Engineer: This site on 4a-hydroxytetrahydrobiopterin dehydratase mixes exposed aromatic and aliphatic side chains with charges and open backbone, across a helix, strands and loops. How does a nanobody satisfy them all?

The target sequence: MADLPPEGWQLQQKPLMLTRRFNFPGYAQTRKFLDDLAVLSERDGCYPDLNFGKTHVSVTIAAAGAELSAAESDFAAAANQLAGKIE

The starting nanobody, numbered sequentially rather than by an antibody scheme: QVQLQESGGGLVQAGGSLRLSCATSTHISSFKFMAWFRQAPGKEREFVAVLNVEEDVGDYANSVKNRFTISRDNAKNTVYLQMNSLKPEDTAVYYCAAGNNLLLLTRGGKADNWGQGTQVTVSS

The predicted pose of the binder on its target:
Amino acid sequence: MADLPPEGWQLQQKPLMLTRRFNFPGYAQTRKFLDDLAVLSERDGCYPDLNFGKTHVSVTIAAAGAELSAAESDFAAAANQLAGKIE
Amino acid sequence: QVQLQESGGGLVQAGGSLRLSCATSTHISSFKFMAWFRQAPGKEREFVAVLNVEEDVGDYANSVKNRFTISRDNAKNTVYLQMNSLKPEDTAVYYCAAGNNLLLLTRGGKADNWGQGTQVTVSS
């Protein structure tokens, strides 16, 4: 069975969505992550709900259909990779 | 329909300061984000600053970072743009905007509501 929620993401039902809060040491890292997510969003045509503070970004990916798509799961996994590169 | 009204524009010499105001017809917490954009003659409208209303945290275009500050006054339902160290290239019509999706607003230029604009002219 494919692991549909990528590591660290919460899979919610009704409505169907993936959510994760990313925490950072300071605003410089938080801003970098926001910039990297913007590039990913433009590349993939996926625009999740984002909320941000000085040290966090909360990401919500809502399913477009009745099931989470591979593209939605791939976006979540790519976001993890982006966050992992930020020091 | 929410209405946004900008004020505070004008003519200022390079190196000077202005504070723009954006009054909203509803509580500013009706939106997740309030933003400022600007459009210079012959150019496309560009992002300037965004405020996360709940967190009271701003983020900025690189061209204005450390010179401009976005802020708010909840009691007056007003968002401000403090513009310091103004340069002639800051000359533009400045627009207030409101929205609920950060990236559609800041990168896509897609807002739920727009103001009418206020002219800022920075002379040499």

Analyst: Every structure and binding outcome here is computed, not measured.

Engineer: The first mutant has E55Y and R107N. The binder's E55, in CDR2, touches target G53. Its R107, in CDR3, forms a salt bridge with D35 and rests on A38.

Analyst: It is more likely to bind, by the model, and becomes the running best. Y55 spreads over target N51, F52, G53 and H56, while N107 hydrogen-bonds to S41 and the A38 backbone. The ring's broader coverage may help, but this mutant cannot separate the edits.

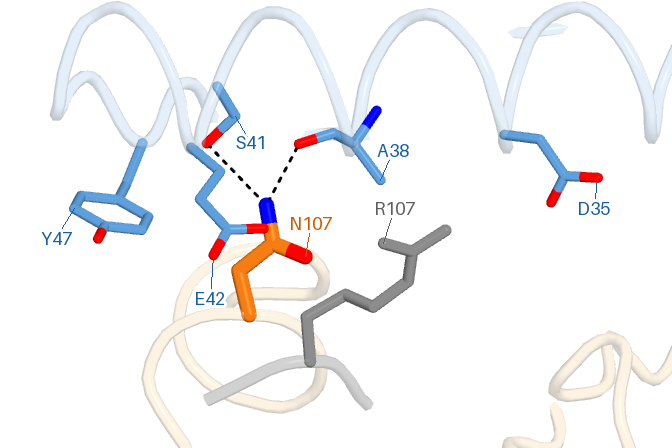
R107N near target D35, A38, S41, E42 and Y47, with the old side chain gray, the new orange and the target blue. Here and below, any dashes link polar atoms that lie close in one sampled model; a bond that most other predictions lack is treated as absent in the text.

Engineer: What about N52D with Y55M? Binder N52 hydrogen-bonds to target N51 and the F52 backbone, beside the patch Y55 covers.

Analyst: The model makes binding far less likely and finds no reliable pose. Aspartate cannot donate a side-chain hydrogen bond and methionine lacks the ring, so either could be responsible.

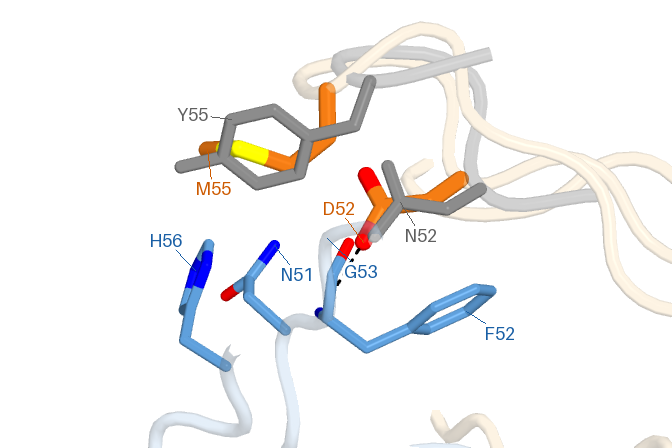
Y55M and N52D beside target N51, F52, G53 and H56.

Engineer: And L104F, where the CDR3 leucine leans on target Y47?

Analyst: Predicted binding becomes far less likely, with no convincing placement. A rigid ring may fit there less well than leucine.

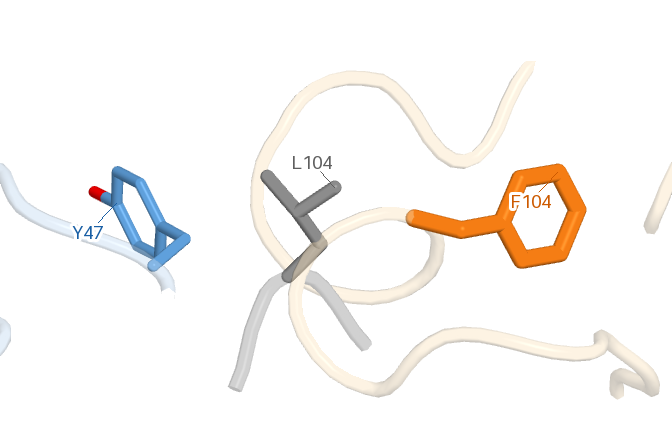
L104F near target Y47, overlaid on the earlier pose.

Engineer: Next door is L103F. That leucine nestles among target A38, S41, Y47, P48 and L50.

Analyst: This mutant is much less likely to bind, by the model, and its pose is uncertain. The hollow between helix and loop probably lacks room for phenylalanine.

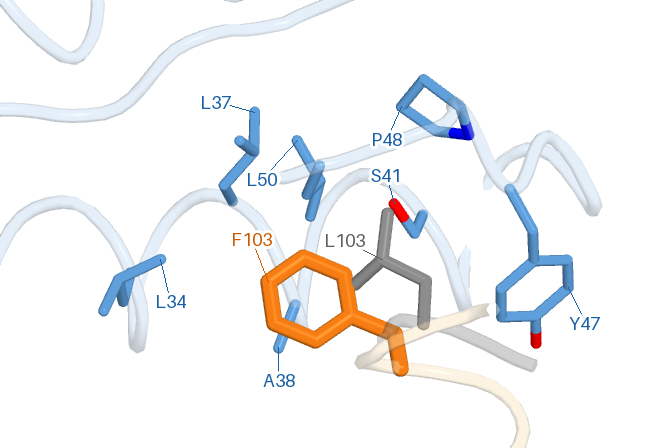
L103F amid target L34, L37, A38, S41, Y47, P48 and L50.

Engineer: How does L104W do, replacing the leucine against target Y47?

Analyst: It is less likely to bind in the model. Tryptophan still touches Y47 but gains no other partner. It suffers less than the smaller phenylalanine, which the contacts do not explain.

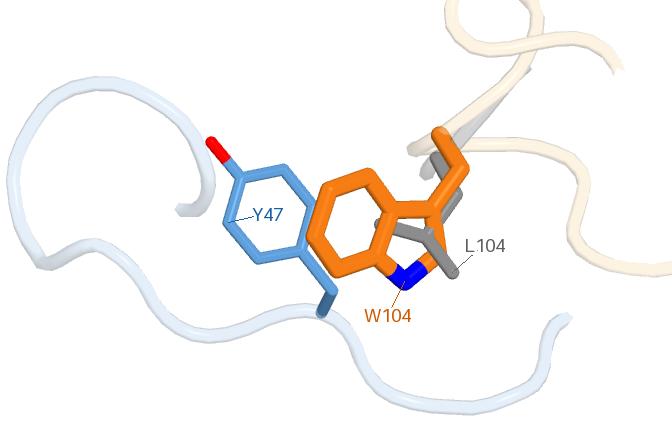
L104W beside target Y47.

Engineer: Take Y55Q with N101E. Binder Y55 covers the patch around target F52, and N101 in CDR3 hydrogen-bonds to the Y47 backbone.

Analyst: The modelled chance of binding falls sharply, and no dependable pose emerges. Losing the ring could matter, as could putting an acid near backbone oxygens and target D49.

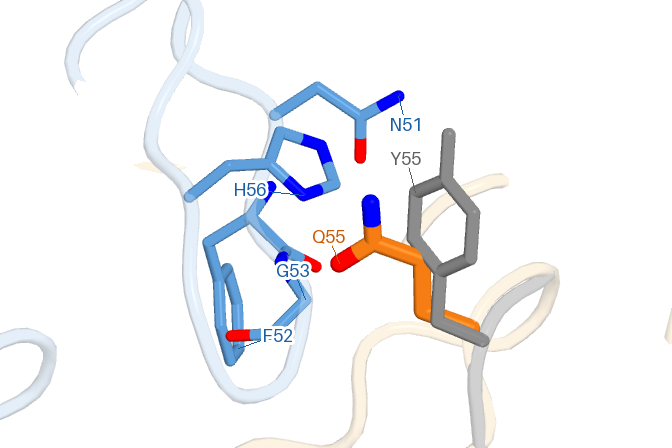
Y55Q overlaid on the earlier pose, by target N51, F52, G53 and H56.

Engineer: Consider N52S alone. The asparagine bonds to target N51 and the F52 backbone, and touches F52.

Analyst: By the model, this is far more likely to bind, making it the running best. Serine keeps those interactions, and the binder's F33 now reaches target N51. A smaller polar group probably lets the surfaces settle closer.

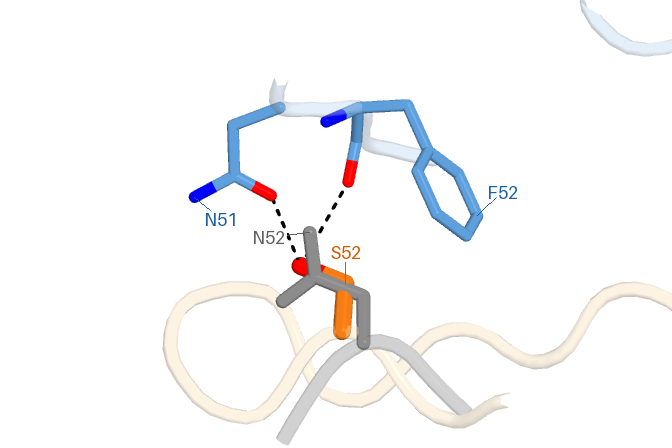
N52S with target N51 and F52.

Engineer: Now K32Y with N101K. Binder K32, in CDR1, only grazes target N51, while N101 bonds to the Y47 backbone.

Analyst: Binding is far less likely, by the model, with no trustworthy pose. Both mutants replacing N101 fare badly, suggesting its short amide matters, but each carries another edit.

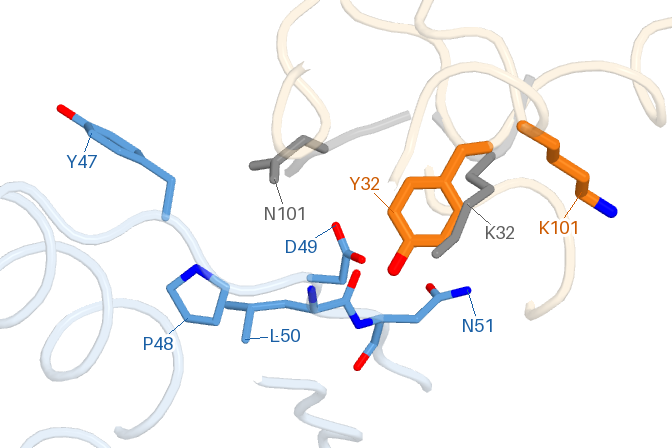
N101K and K32Y overlaid on the earlier pose, near target Y47, P48, D49, L50 and N51.

Engineer: What of V57L and L104D? The CDR2 valine contacts target Y27, F52, G53 and K54, and L104 lies on Y47.

Analyst: The pair leaves the nanobody much less likely to bind in the prediction. L57 keeps valine's partners, but D104 has no lasting contact, and the backbones of binder G58 and Y60 lose hydrogen bonds to target Y27 and R31. Uncovering Y47 is a plausible cost, though L57 may contribute.

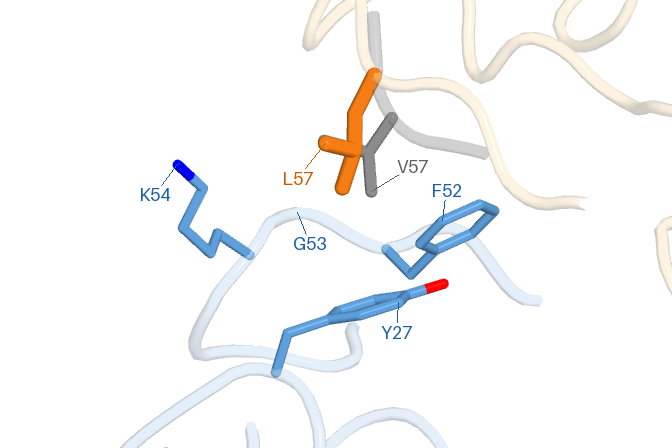
V57L among target Y27, F52, G53 and K54.

Engineer: Suppose we make K32M and S52W. Binder K32 brushes target N51, and S52 bonds to N51 and the F52 backbone.

Analyst: The model rates binding far less likely and cannot settle on a pose. Tryptophan probably crowds the serine's space, although K32M is not tested alone.

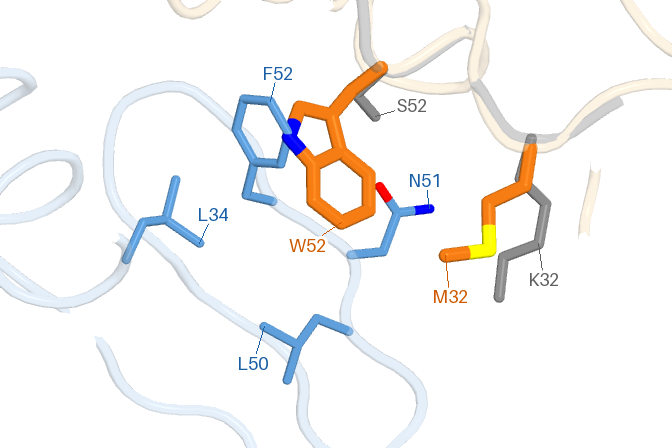
S52W and K32M overlaid on the earlier pose, near target L34, L50, N51 and F52.

Engineer: How about G108R? This CDR3 glycine makes no consistent target contact.

Analyst: It is about as likely to bind, by the model, so the running best stands. Arginine forms a salt bridge with target E42 and hydrogen-bonds to Y47, but binder L103 loses touch with S41 and P48. The changes may cancel.

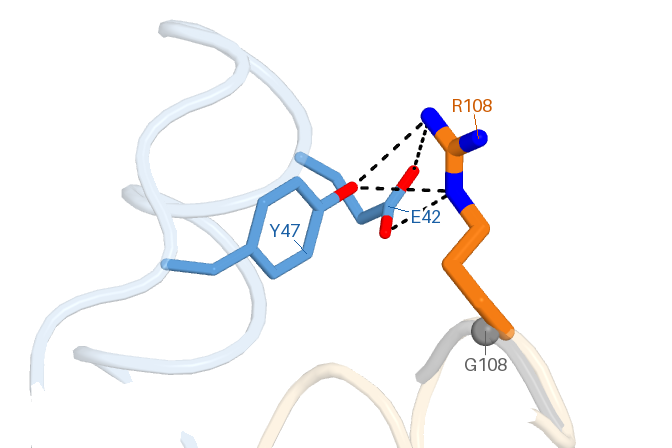
G108R beside target E42 and Y47.

Engineer: N107R restores the original residue. The asparagine touches target A38 and bonds to its backbone.

Analyst: The predicted likelihood of binding is essentially unchanged, and N107 stays. The D35 salt bridge returns, while L103 again leaves S41 and P48. This tie suggests that Y55 supplied the first mutant's gain, though the background now includes S52.

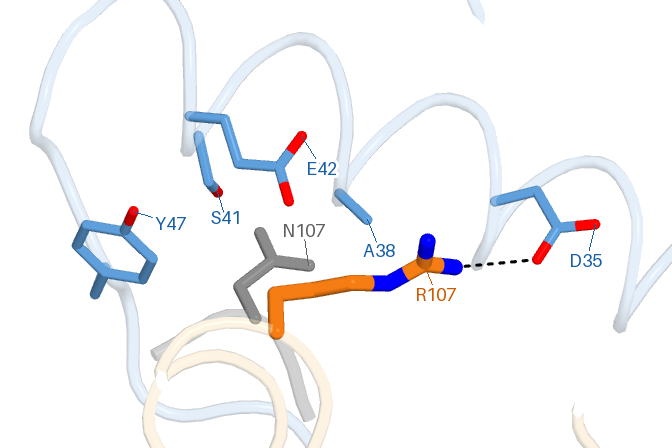
N107R near target D35, A38, S41, E42 and Y47.

Engineer: And N107V, replacing that same asparagine at target A38?

Analyst: Binding is more likely, by the model, and this becomes the running best. Valine gives up the hydrogen bond and sits against A38, E42 and Y47. Compact nonpolar contact seems worth more here than polar bonds that compete with water.

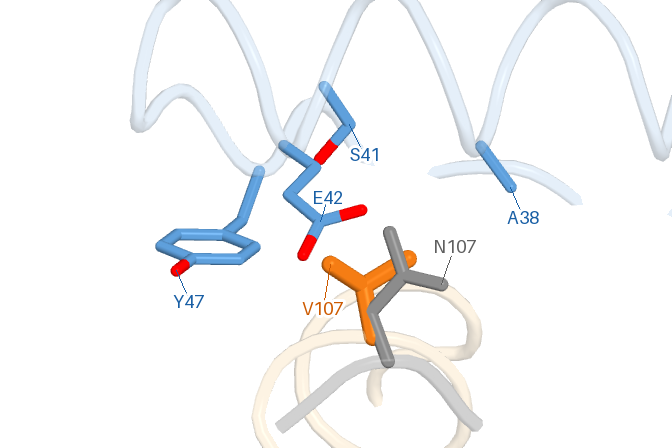
N107V among target A38, S41, E42 and Y47.

Engineer: What does G58Y do? The CDR2 glycine's backbone hydrogen-bonds to target Y27.

Analyst: It makes the design far less likely to bind in the model. Tyrosine only skims Y27, the backbone bond disappears, and binder F33 and S52 lose their contacts with target N51. Glycine probably permits a close approach that the ring disrupts.

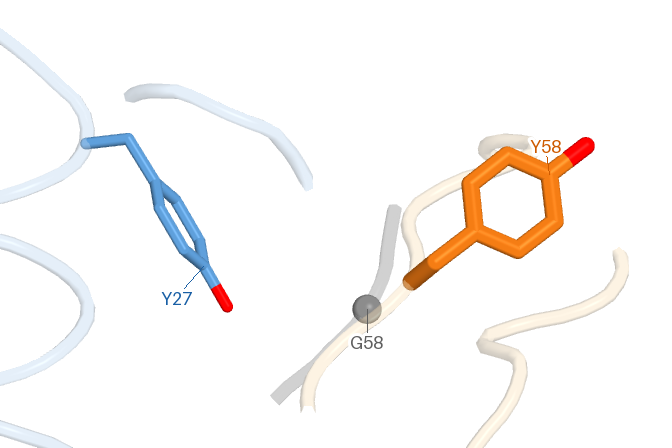
G58Y beside target Y27.

Engineer: Take S52M with V107R. The serine bonds to target N51 and F52, and the valine touches A38, E42 and Y47.

Analyst: Modelled binding is much less likely, with no credible pose. Earlier designs tolerate R107, so suspicion falls mainly on the longer, nonpolar M52.

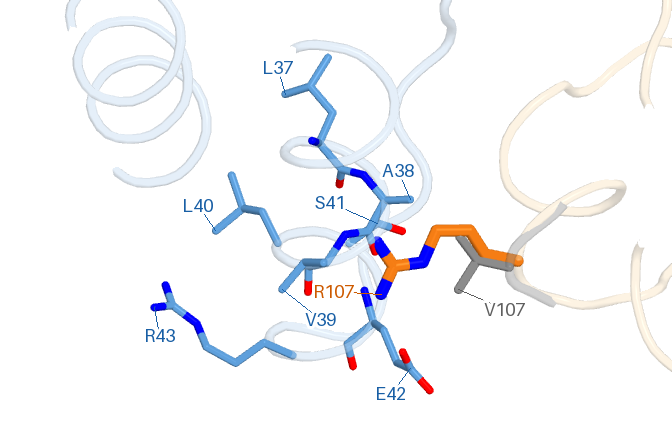
V107R overlaid on the earlier pose, along target L37, A38, V39, L40, S41, E42 and R43.

Engineer: And S52P, replacing the serine bonded to target N51 and the F52 backbone?

Analyst: That mutant is far less likely to bind, by the model. Proline still touches F52 but makes neither hydrogen bond, and binder F33 loses N51 and F52. Small size alone seems insufficient without a polar group, and proline may also distort the loop.

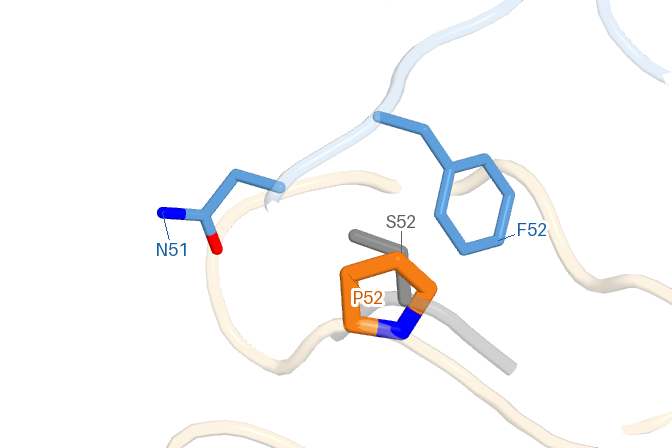
S52P with target N51 and F52.

Engineer: Which design is best overall?

Analyst: The one carrying N52S, E55Y and R107V. It has a confident predicted interface and is far more likely to bind than the start, by the model.

Its sequence: QVQLQESGGGLVQAGGSLRLSCATSTHISSFKFMAWFRQAPGKEREFVAVLSVEYDVGDYANSVKNRFTISRDNAKNTVYLQMNSLKPEDTAVYYCAAGNNLLLLTVGGKADNWGQGTQVTVSS

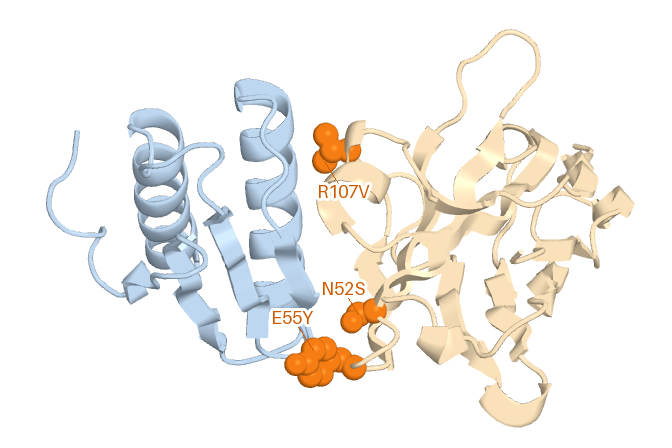
The final complex, with the target pale blue, the binder pale orange and side chains changed from the start as orange spheres.

Engineer: So what does this target want?

Analyst: Around target N51 and F52, the predictions favor a small hydrogen-bonding residue at binder position 52 and probably an aromatic at 55, alongside F33 and V57, with glycine at 58 against Y27. Across target A38, Y47 and L50, they favor aliphatic CDR3 side chains: leucine at 103 and 104 and valine at 107, beside the untested L102. N101 appears worth keeping for its backbone bond. They disfavor rings at 58, 103 and 104, and proline or, probably, bulk at 52. Adding salt bridges from 107 or 108 brings no predicted gain.